Editing a minibinder against a bacterial HxlR-type protein

This site on a bacterial HTH hxlR-type domain-containing protein mixes hydrophobic side chains with exposed loop backbone and charges of both signs. A binder has to cover the greasy parts while leaving the polar groups access to water or a suitable partner. All complexes here are computer models, and every binding outcome is a prediction drawn from them.

Target sequence: MRKTEKRSDCPISRTLDIFGDKWTLLIMRDLAFRGFQFYNEFLDSGEGIATNVLSDRLKMLEDKGIIISKKYEKLKTRKQYGLTKIGINTVPIILEMLVWGVNFDDSTIVVPEFYERFLNDKESLLKEVMTSLEEGMHKNFC

Starting minibinder, 77 residues: SREEEAIRRLEEEEYPAEDFWALARAARRRAKRTKDPEKRRKLQYAAAEFDYFGLTVPRVSKEKVRELLRRYREVIA

In silico complex, binder last:
């Protein structure tokens, strides 16, 4: 609850109030690039997130309008999570982090075509990915 | 299994993004259980490729999908 108090007026500082730990950005990566929709998928992603942390971060992201959930049509006991438009707008940020990470640590794994497209055709790649996510958002949550 | 069903649909050239993402998750689960570093890295790489195809379904090359599935089947055999 203390996280609701504004620390500064800096937009980067305000961004860190949401994404200042690894968990929220990893959840966004999973939603945007791995097609995750269900709690157990995030839990089992291999990043070692604890259940209480995952629950807390999903709730915070939803409360801020970054993600949305509903009961899953094919199994009503599950929540289905998805990105909102606000959440989709994090994609350019996450892709820049990917490129920085590949260049920082060459043991990381990246698909060569994906990397080359980001370097040589960034605007087209971003448009393709973000349009696909917007279509999915409208299909599943609208 | 869901993995086998997804492989079958992709081999029949039905490319729902969900099948690519399901295979990516399955590949990562296999990688966690794999002690051989070379095989683990191949599985992790396949997972990244499946994710990429899931993101880019309208542009998916039938040839590239067939080759990825062939490589994946060899790794998990």
């Amino acid at each position: 609850m203390r996280k609701t108090e504004k620390r500064s007026d800096c937009p980067i500082s305000r961004t860190l109030d949401i994404f200042g730990d690894k968990w929220t950005l990893l959840i966004m990566r999973d939603l945007a690039f791995r097609g995750f929709q269900f709690y157990n998928e995030f839990l089992d992603s291999g990043e070692g997130i604890a259940t209480n942390v995952l629950s807390d971060r999903l709730k915070m992201l939803e409360d801020k309008g970054i993600i949305i959930s509903k009961k899953y049509e094919k199994l009503k006991t599950r929540k289905q999570y998805g990105l909102t438009k606000i959440g989709i707008n994090t994609v350019p940020i996450i892709l820049e982090m990917l490129v920085w990470g590949v260049n920082f640590d060459d043991s990381t794994i990246v698909v060569p075509e994906f990397y080359e497209r980001f370097l040589n055709d960034k605007e087209s790649l971003l448009k393709e990915v973000m349009t696909s996510l917007e279509e999915g958002m409208h299909k599943n949550f609208c | 299994s869901r993995e086998e069903e997804a492989i079958r649909r992709l081999e029949e050239e039905e490319y729902p993004a969900e099948d690519f993402w399901a295979l990516a998750r399955a590949a990562r689960r296999r990688a966690k259980r794999t002690k051989d570093p070379e095989k683990r890295r191949k599985l992790q790489y396949a997972a990244a490729e499946f994710d990429y195809f899931g993101l880019t379904v309208p542009r998916v090359s039938k040839e590239k999908v067939r080759e990825l599935l062939r490589r994946y089947r060899e790794v998990i055999a």

Each design is made from, and compared with, the best so far, called the incumbent. Edits always refer to the binder.

The first design, p.Lys32Ala/p.Leu55Phe, is expected to leave binding about the same. Ala32 in helix 2 gives up a glancing contact with target Gly46. In helix 3, Phe55 keeps leucine's partners, target Phe33 and Val129, and adds Phe114, while binder Arg59 loses its salt bridge to target Glu128. Gains and losses may cancel.

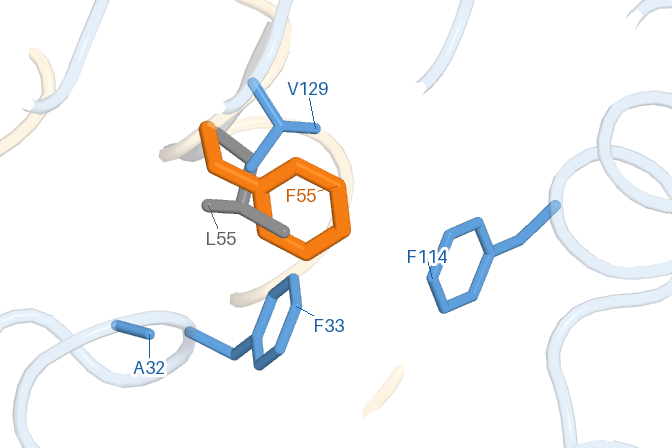
The p.Leu55Phe edit, old side chain gray and new orange, with target Phe33, Phe114 and Val129 in blue. Here and below, any dashes link polar atoms that lie close in one sampled model; the text follows the consensus of the predictions, so the two can differ.

In helix 3, p.Ala48Ile is expected to hurt. Alanine only grazes target Ile109 and Val111, whereas isoleucine packs against both and Val110. However, binder Arg41 and Gln44 lose their hold on Ile109, and Arg41 loses its hydrogen bond to the backbone of target Ser107. The added bulk probably displaces this target loop.

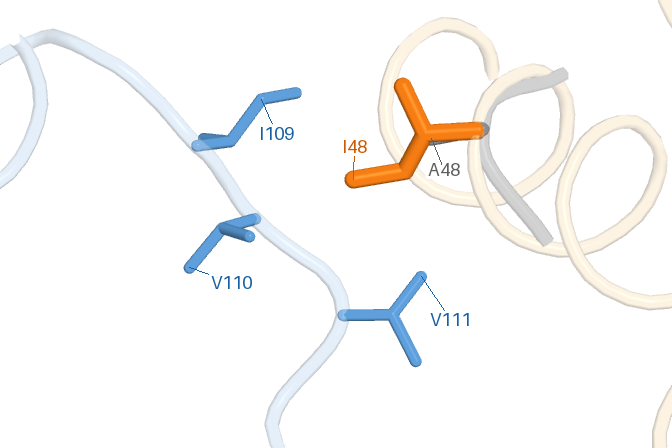
The p.Ala48Ile edit beside target Ile109, Val110 and Val111.

Little change is expected from p.Arg28Asp in helix 2. Arginine lies against target Arg34 despite their like charges, and aspartate turns that encounter into a salt bridge. Meanwhile binder Arg25 trades its salt bridge with target Glu41 for a backbone hydrogen bond to Arg34, bringing its own positive charge close, which may offset the gain.

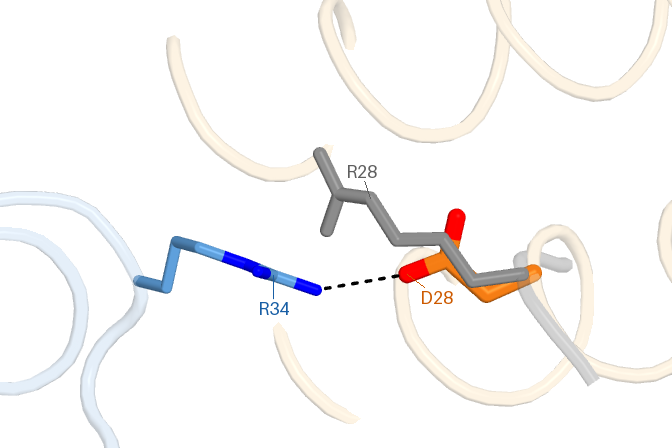
The p.Arg28Asp edit with target Arg34.

The edit p.Ala48Phe is expected to hurt badly. Alanine's light contacts with target Ile109 and Val111 give way to packing on Ile109 alone. A rigid ring may be too large here, though the contacts do not explain the size of the penalty.

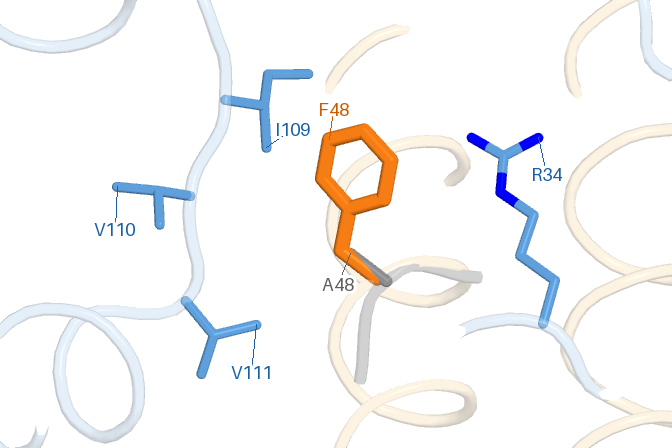
The p.Ala48Phe edit among target Arg34, Ile109, Val110 and Val111.

With p.Arg28Glu, predicted binding holds level. Glutamate replaces the like-charge contact with a salt bridge to target Arg34, but binder Arg25 again leaves target Glu41, and binder Tyr45 leaves target Pro112. Either acid seems to exchange one ion pair for another.

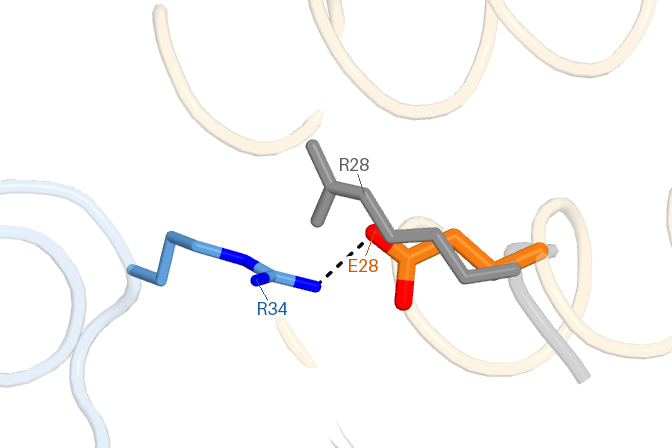
The p.Arg28Glu edit with target Arg34.

The design p.Ala48Leu is expected to hurt. Leucine presses on target Ile109 where alanine brushed it, and binder Arg41 and Gln44 lose the same loop contacts as with isoleucine. Three larger hydrophobic residues all fare worse, suggesting that alanine's small size lets helix and loop sit together.

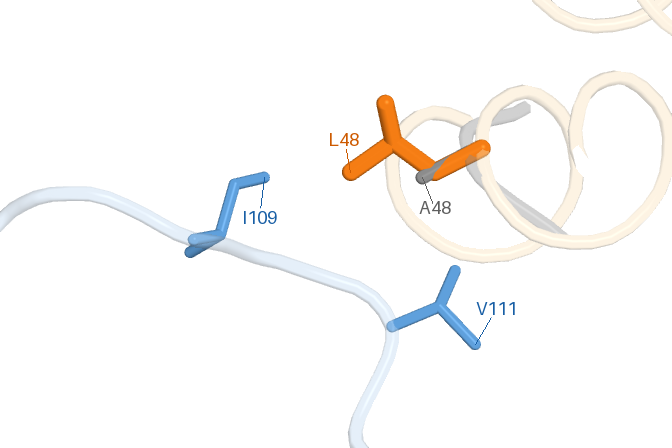
The p.Ala48Leu edit beside target Ile109 and Val111.

Together, p.Arg28Trp/p.Lys64Ala are expected to hurt. Tryptophan removes the like charge near target Arg34 but scarcely touches that residue, and Ala64 in helix 4 drops the salt bridge to target Glu113. Binder Tyr45 also leaves target Pro112. The cost cannot be assigned to either edit alone.

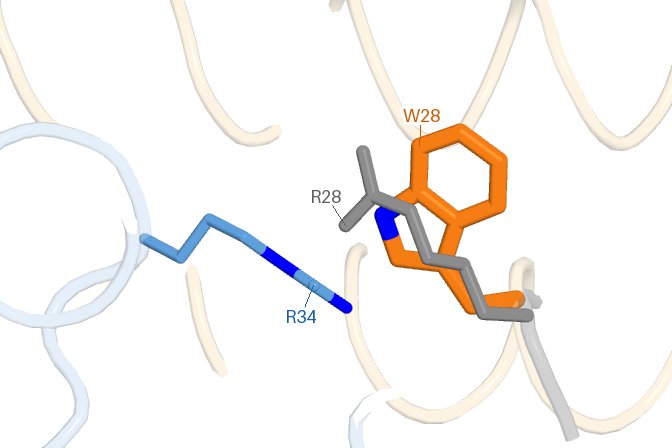
The p.Arg28Trp edit with target Arg34.

The pair p.Tyr52Lys/p.Arg59Tyr is expected to hurt severely. In the incumbent, Tyr52 of helix 3 rests on target Val111, Glu113 and Phe114 and hydrogen bonds to Glu113 and Arg117, while binder loop residue Arg59 pairs with target Glu128. The edited binder cannot be placed reliably, so its contacts are unknown. Losing the ring is a plausible cause, but both edits may contribute.

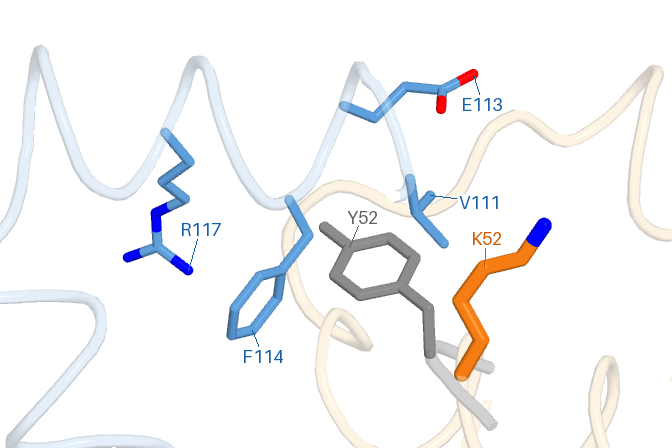
The p.Tyr52Lys edit with target Val111, Glu113, Phe114 and Arg117.

A large loss is expected from p.Arg28Lys/p.Leu55Ala. Lysine keeps the positive charge near target Arg34 without arginine's packing. Ala55 only skims target Phe33, Val129 and their neighbors, where leucine packed firmly. Reduced hydrophobic burial probably matters, although the two edits are not separated.

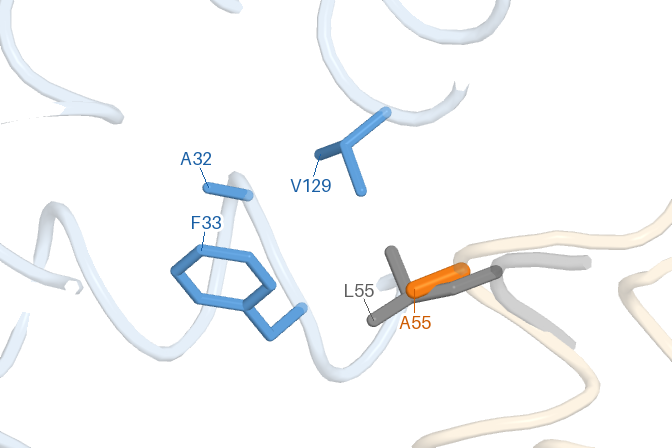
The p.Leu55Ala edit near target Ala32, Phe33 and Val129.

The design p.Leu55Ile/p.Arg59Lys is expected neither to help nor to hurt. Isoleucine retains target Phe33 and exchanges Val129 for Phe114, while Lys59 keeps only faint contact with target Glu128. Position 55 appears to accept several bulky hydrophobic shapes, and the Arg59 salt bridge looks dispensable in this setting.

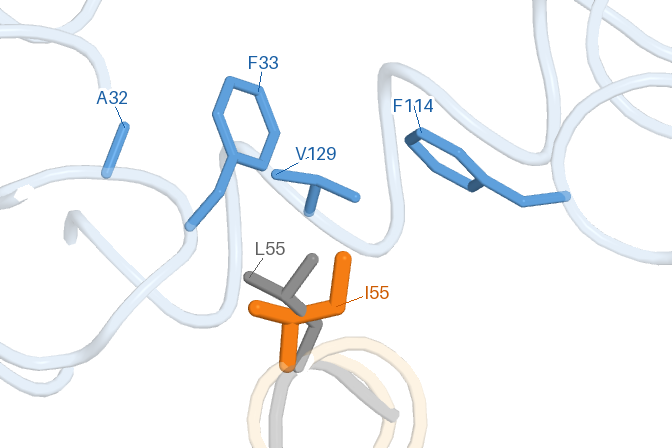
The p.Leu55Ile edit near target Phe33, Phe114 and Val129.

For p.Tyr45Val/p.Thr56Met, both in helix 3, the prediction is essentially unchanged. Position 45 shifts from target Pro112 to Ile109, and methionine packs against target Glu128, which threonine hardly reached. New hydrogen bonds form to target Thr108 and Ser132, but binder Tyr52 loses its own, perhaps evening the balance.

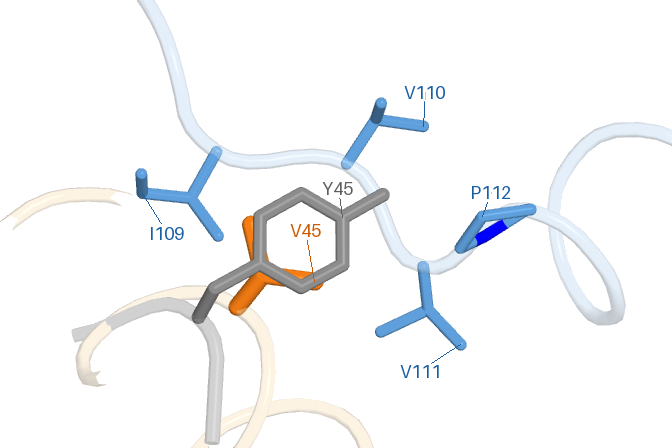
The p.Tyr45Val edit along target Ile109 to Pro112.

The combination p.Arg33Glu/p.Tyr52Phe is expected to hurt greatly. Phenylalanine preserves the ring's packing but lacks the hydroxyl that bonds to target Glu113 and Arg117. That loss is a tempting explanation, yet the previous design loses those bonds without a net penalty. Binder position 33 in helix 2 has no stable target contact either way, but its charge reversal could act indirectly.

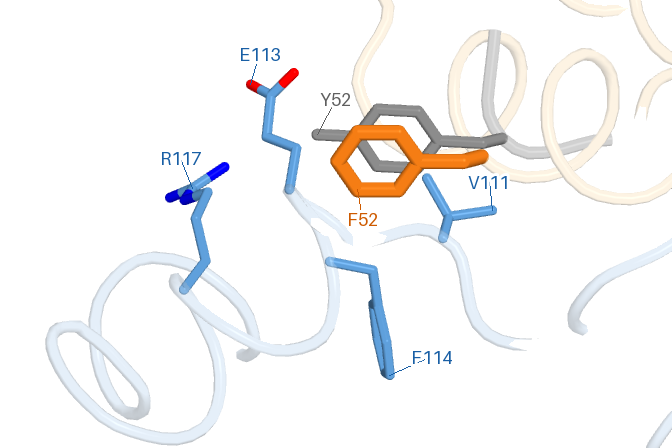
The p.Tyr52Phe edit with target Val111, Glu113, Phe114 and Arg117.

In helix 2, p.Trp21Phe is expected to help, and this design replaces the starting sequence as the incumbent. Both rings lie against target Arg34 and Gly35, so the contacts do not explain the gain. The smaller ring may fit this loop more comfortably.

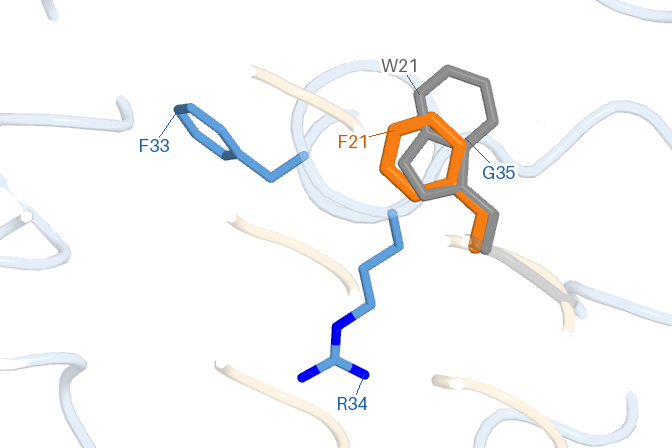
The p.Trp21Phe edit beside target Phe33, Arg34 and Gly35.

Made with Phe21 in place, p.Arg28Ala/p.Tyr52Arg is expected to hurt severely. It removes the side chain lying on target Arg34 and the ring lying on target Val111, Glu113 and Phe114, and no dependable bound arrangement emerges. Every design replacing Tyr52 fares very poorly, which implicates that residue, although each carries a second edit.

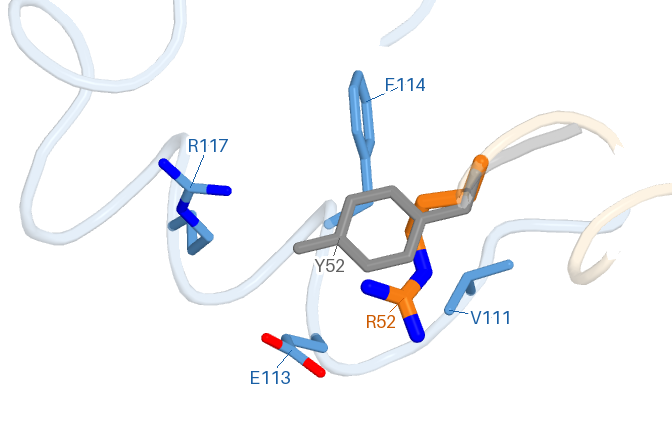
The p.Tyr52Arg edit, laid onto the earlier design's pose, with target Val111, Glu113, Phe114 and Arg117.

The pair p.Lys32Arg/p.Gln44Leu is expected to help, and both edits join Phe21 in the new incumbent. Lys32 has no lasting contact in the preceding incumbent, whereas arginine forms a salt bridge and a backbone hydrogen bond with target Asp44 and rests on Gly46. In helix 3, binder Leu44 meets target Ile109 as glutamine did, now with a nonpolar surface. Arginine's multiple hydrogen-bond donors, the better hydrophobic match, or both could be responsible.

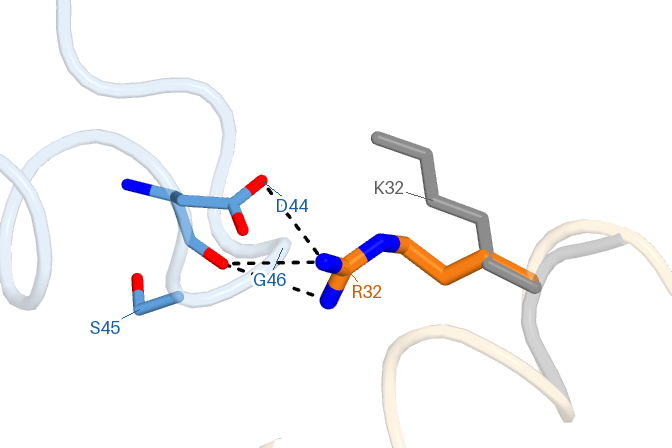
The p.Lys32Arg edit beside target Asp44, Ser45 and Gly46.

No appreciable effect is expected from p.Ala24Gly in helix 2. Neither residue engages the target steadily. Binder Glu18 is no longer close to the like charge of target Glu41, but glycine generally makes helices less stable, and the incumbent stands.

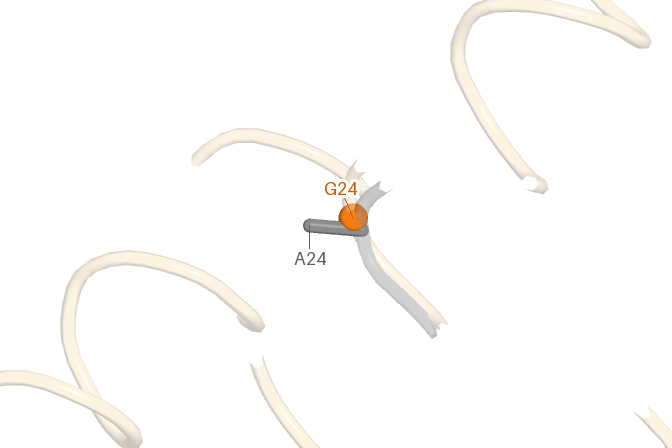
The p.Ala24Gly edit, with no target residue near enough to draw.

The edit p.Phe21Glu is expected to hurt substantially. Glutamate abandons the ring's packing on target Arg34 and Gly35 and forms no salt bridge with that arginine. Binder Arg25 also stops packing on target Phe36 and Glu41. This spot appears to need a nonpolar face more than a complementary charge.

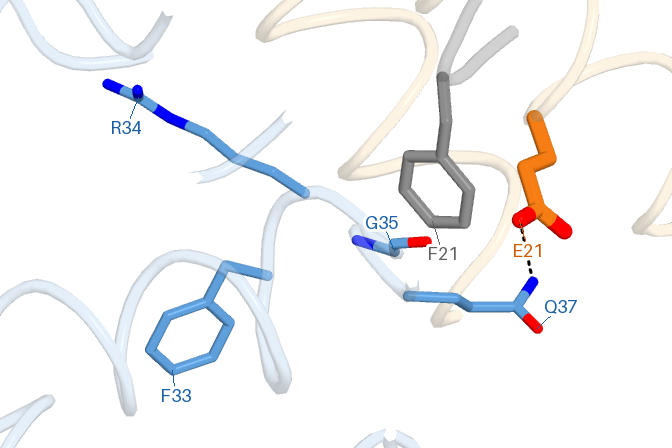
The p.Phe21Glu edit with target Phe33, Arg34, Gly35 and Gln37.

In helix 4, p.Glu67Ala is expected to be neutral. Neither side chain makes a persistent target contact, consistent with a position outside the interface.

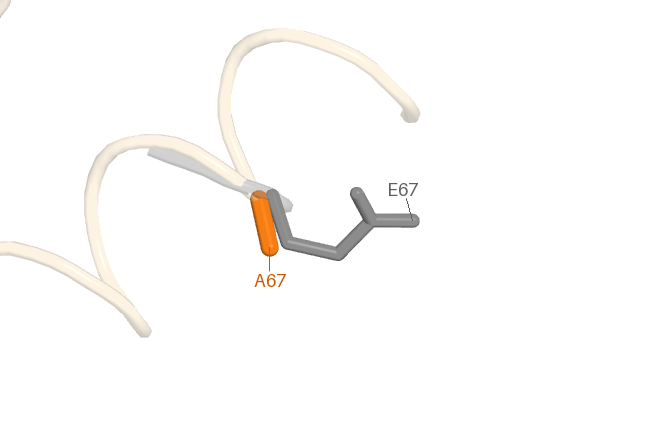
The p.Glu67Ala edit, with no target residue within drawing range.

The best design overall is p.Trp21Phe/p.Lys32Arg/p.Gln44Leu, which has a confidently modeled interface and is predicted to bind better than the start.

Final sequence: SREEEAIRRLEEEEYPAEDFFALARAARRRARRTKDPEKRRKLLYAAAEFDYFGLTVPRVSKEKVRELLRRYREVIA

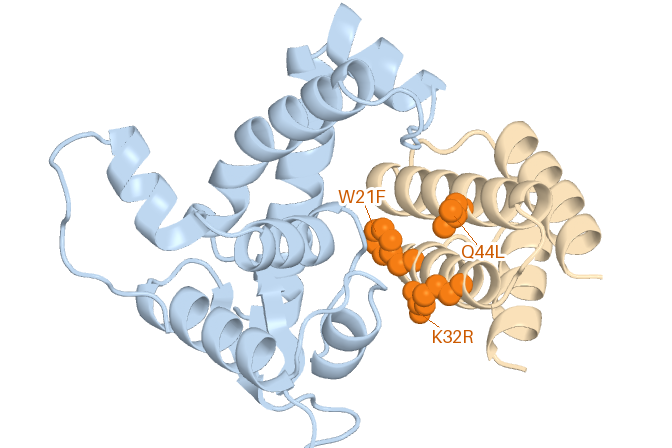
The final complex, target pale blue and binder pale orange, with side chains that differ from the start as orange spheres.

For this target, the predictions favor an aromatic ring at binder position 21, phenylalanine over tryptophan, against target Arg34 and Gly35. They favor Arg32 and Leu44 as a pair, facing target Asp44 and Ile109 respectively. Helix 3 does best keeping a small Ala48 beside the target loop, Tyr52 with both ring and hydroxyl, and a bulky hydrophobic residue at 55 against target Phe33, though the evidence for the last two comes from paired edits. Salt bridges from binder Arg25, Asp51 and Lys64 to target Glu41, Arg34 and Glu113 complete the modeled interface, but none is edited in isolation. The predictions disfavor bulk at 48, glutamate at 21, and designs that replace Tyr52 or trim 55 to alanine, and they give no advantage to an acid at 28, whose new salt bridge comes at the expense of another.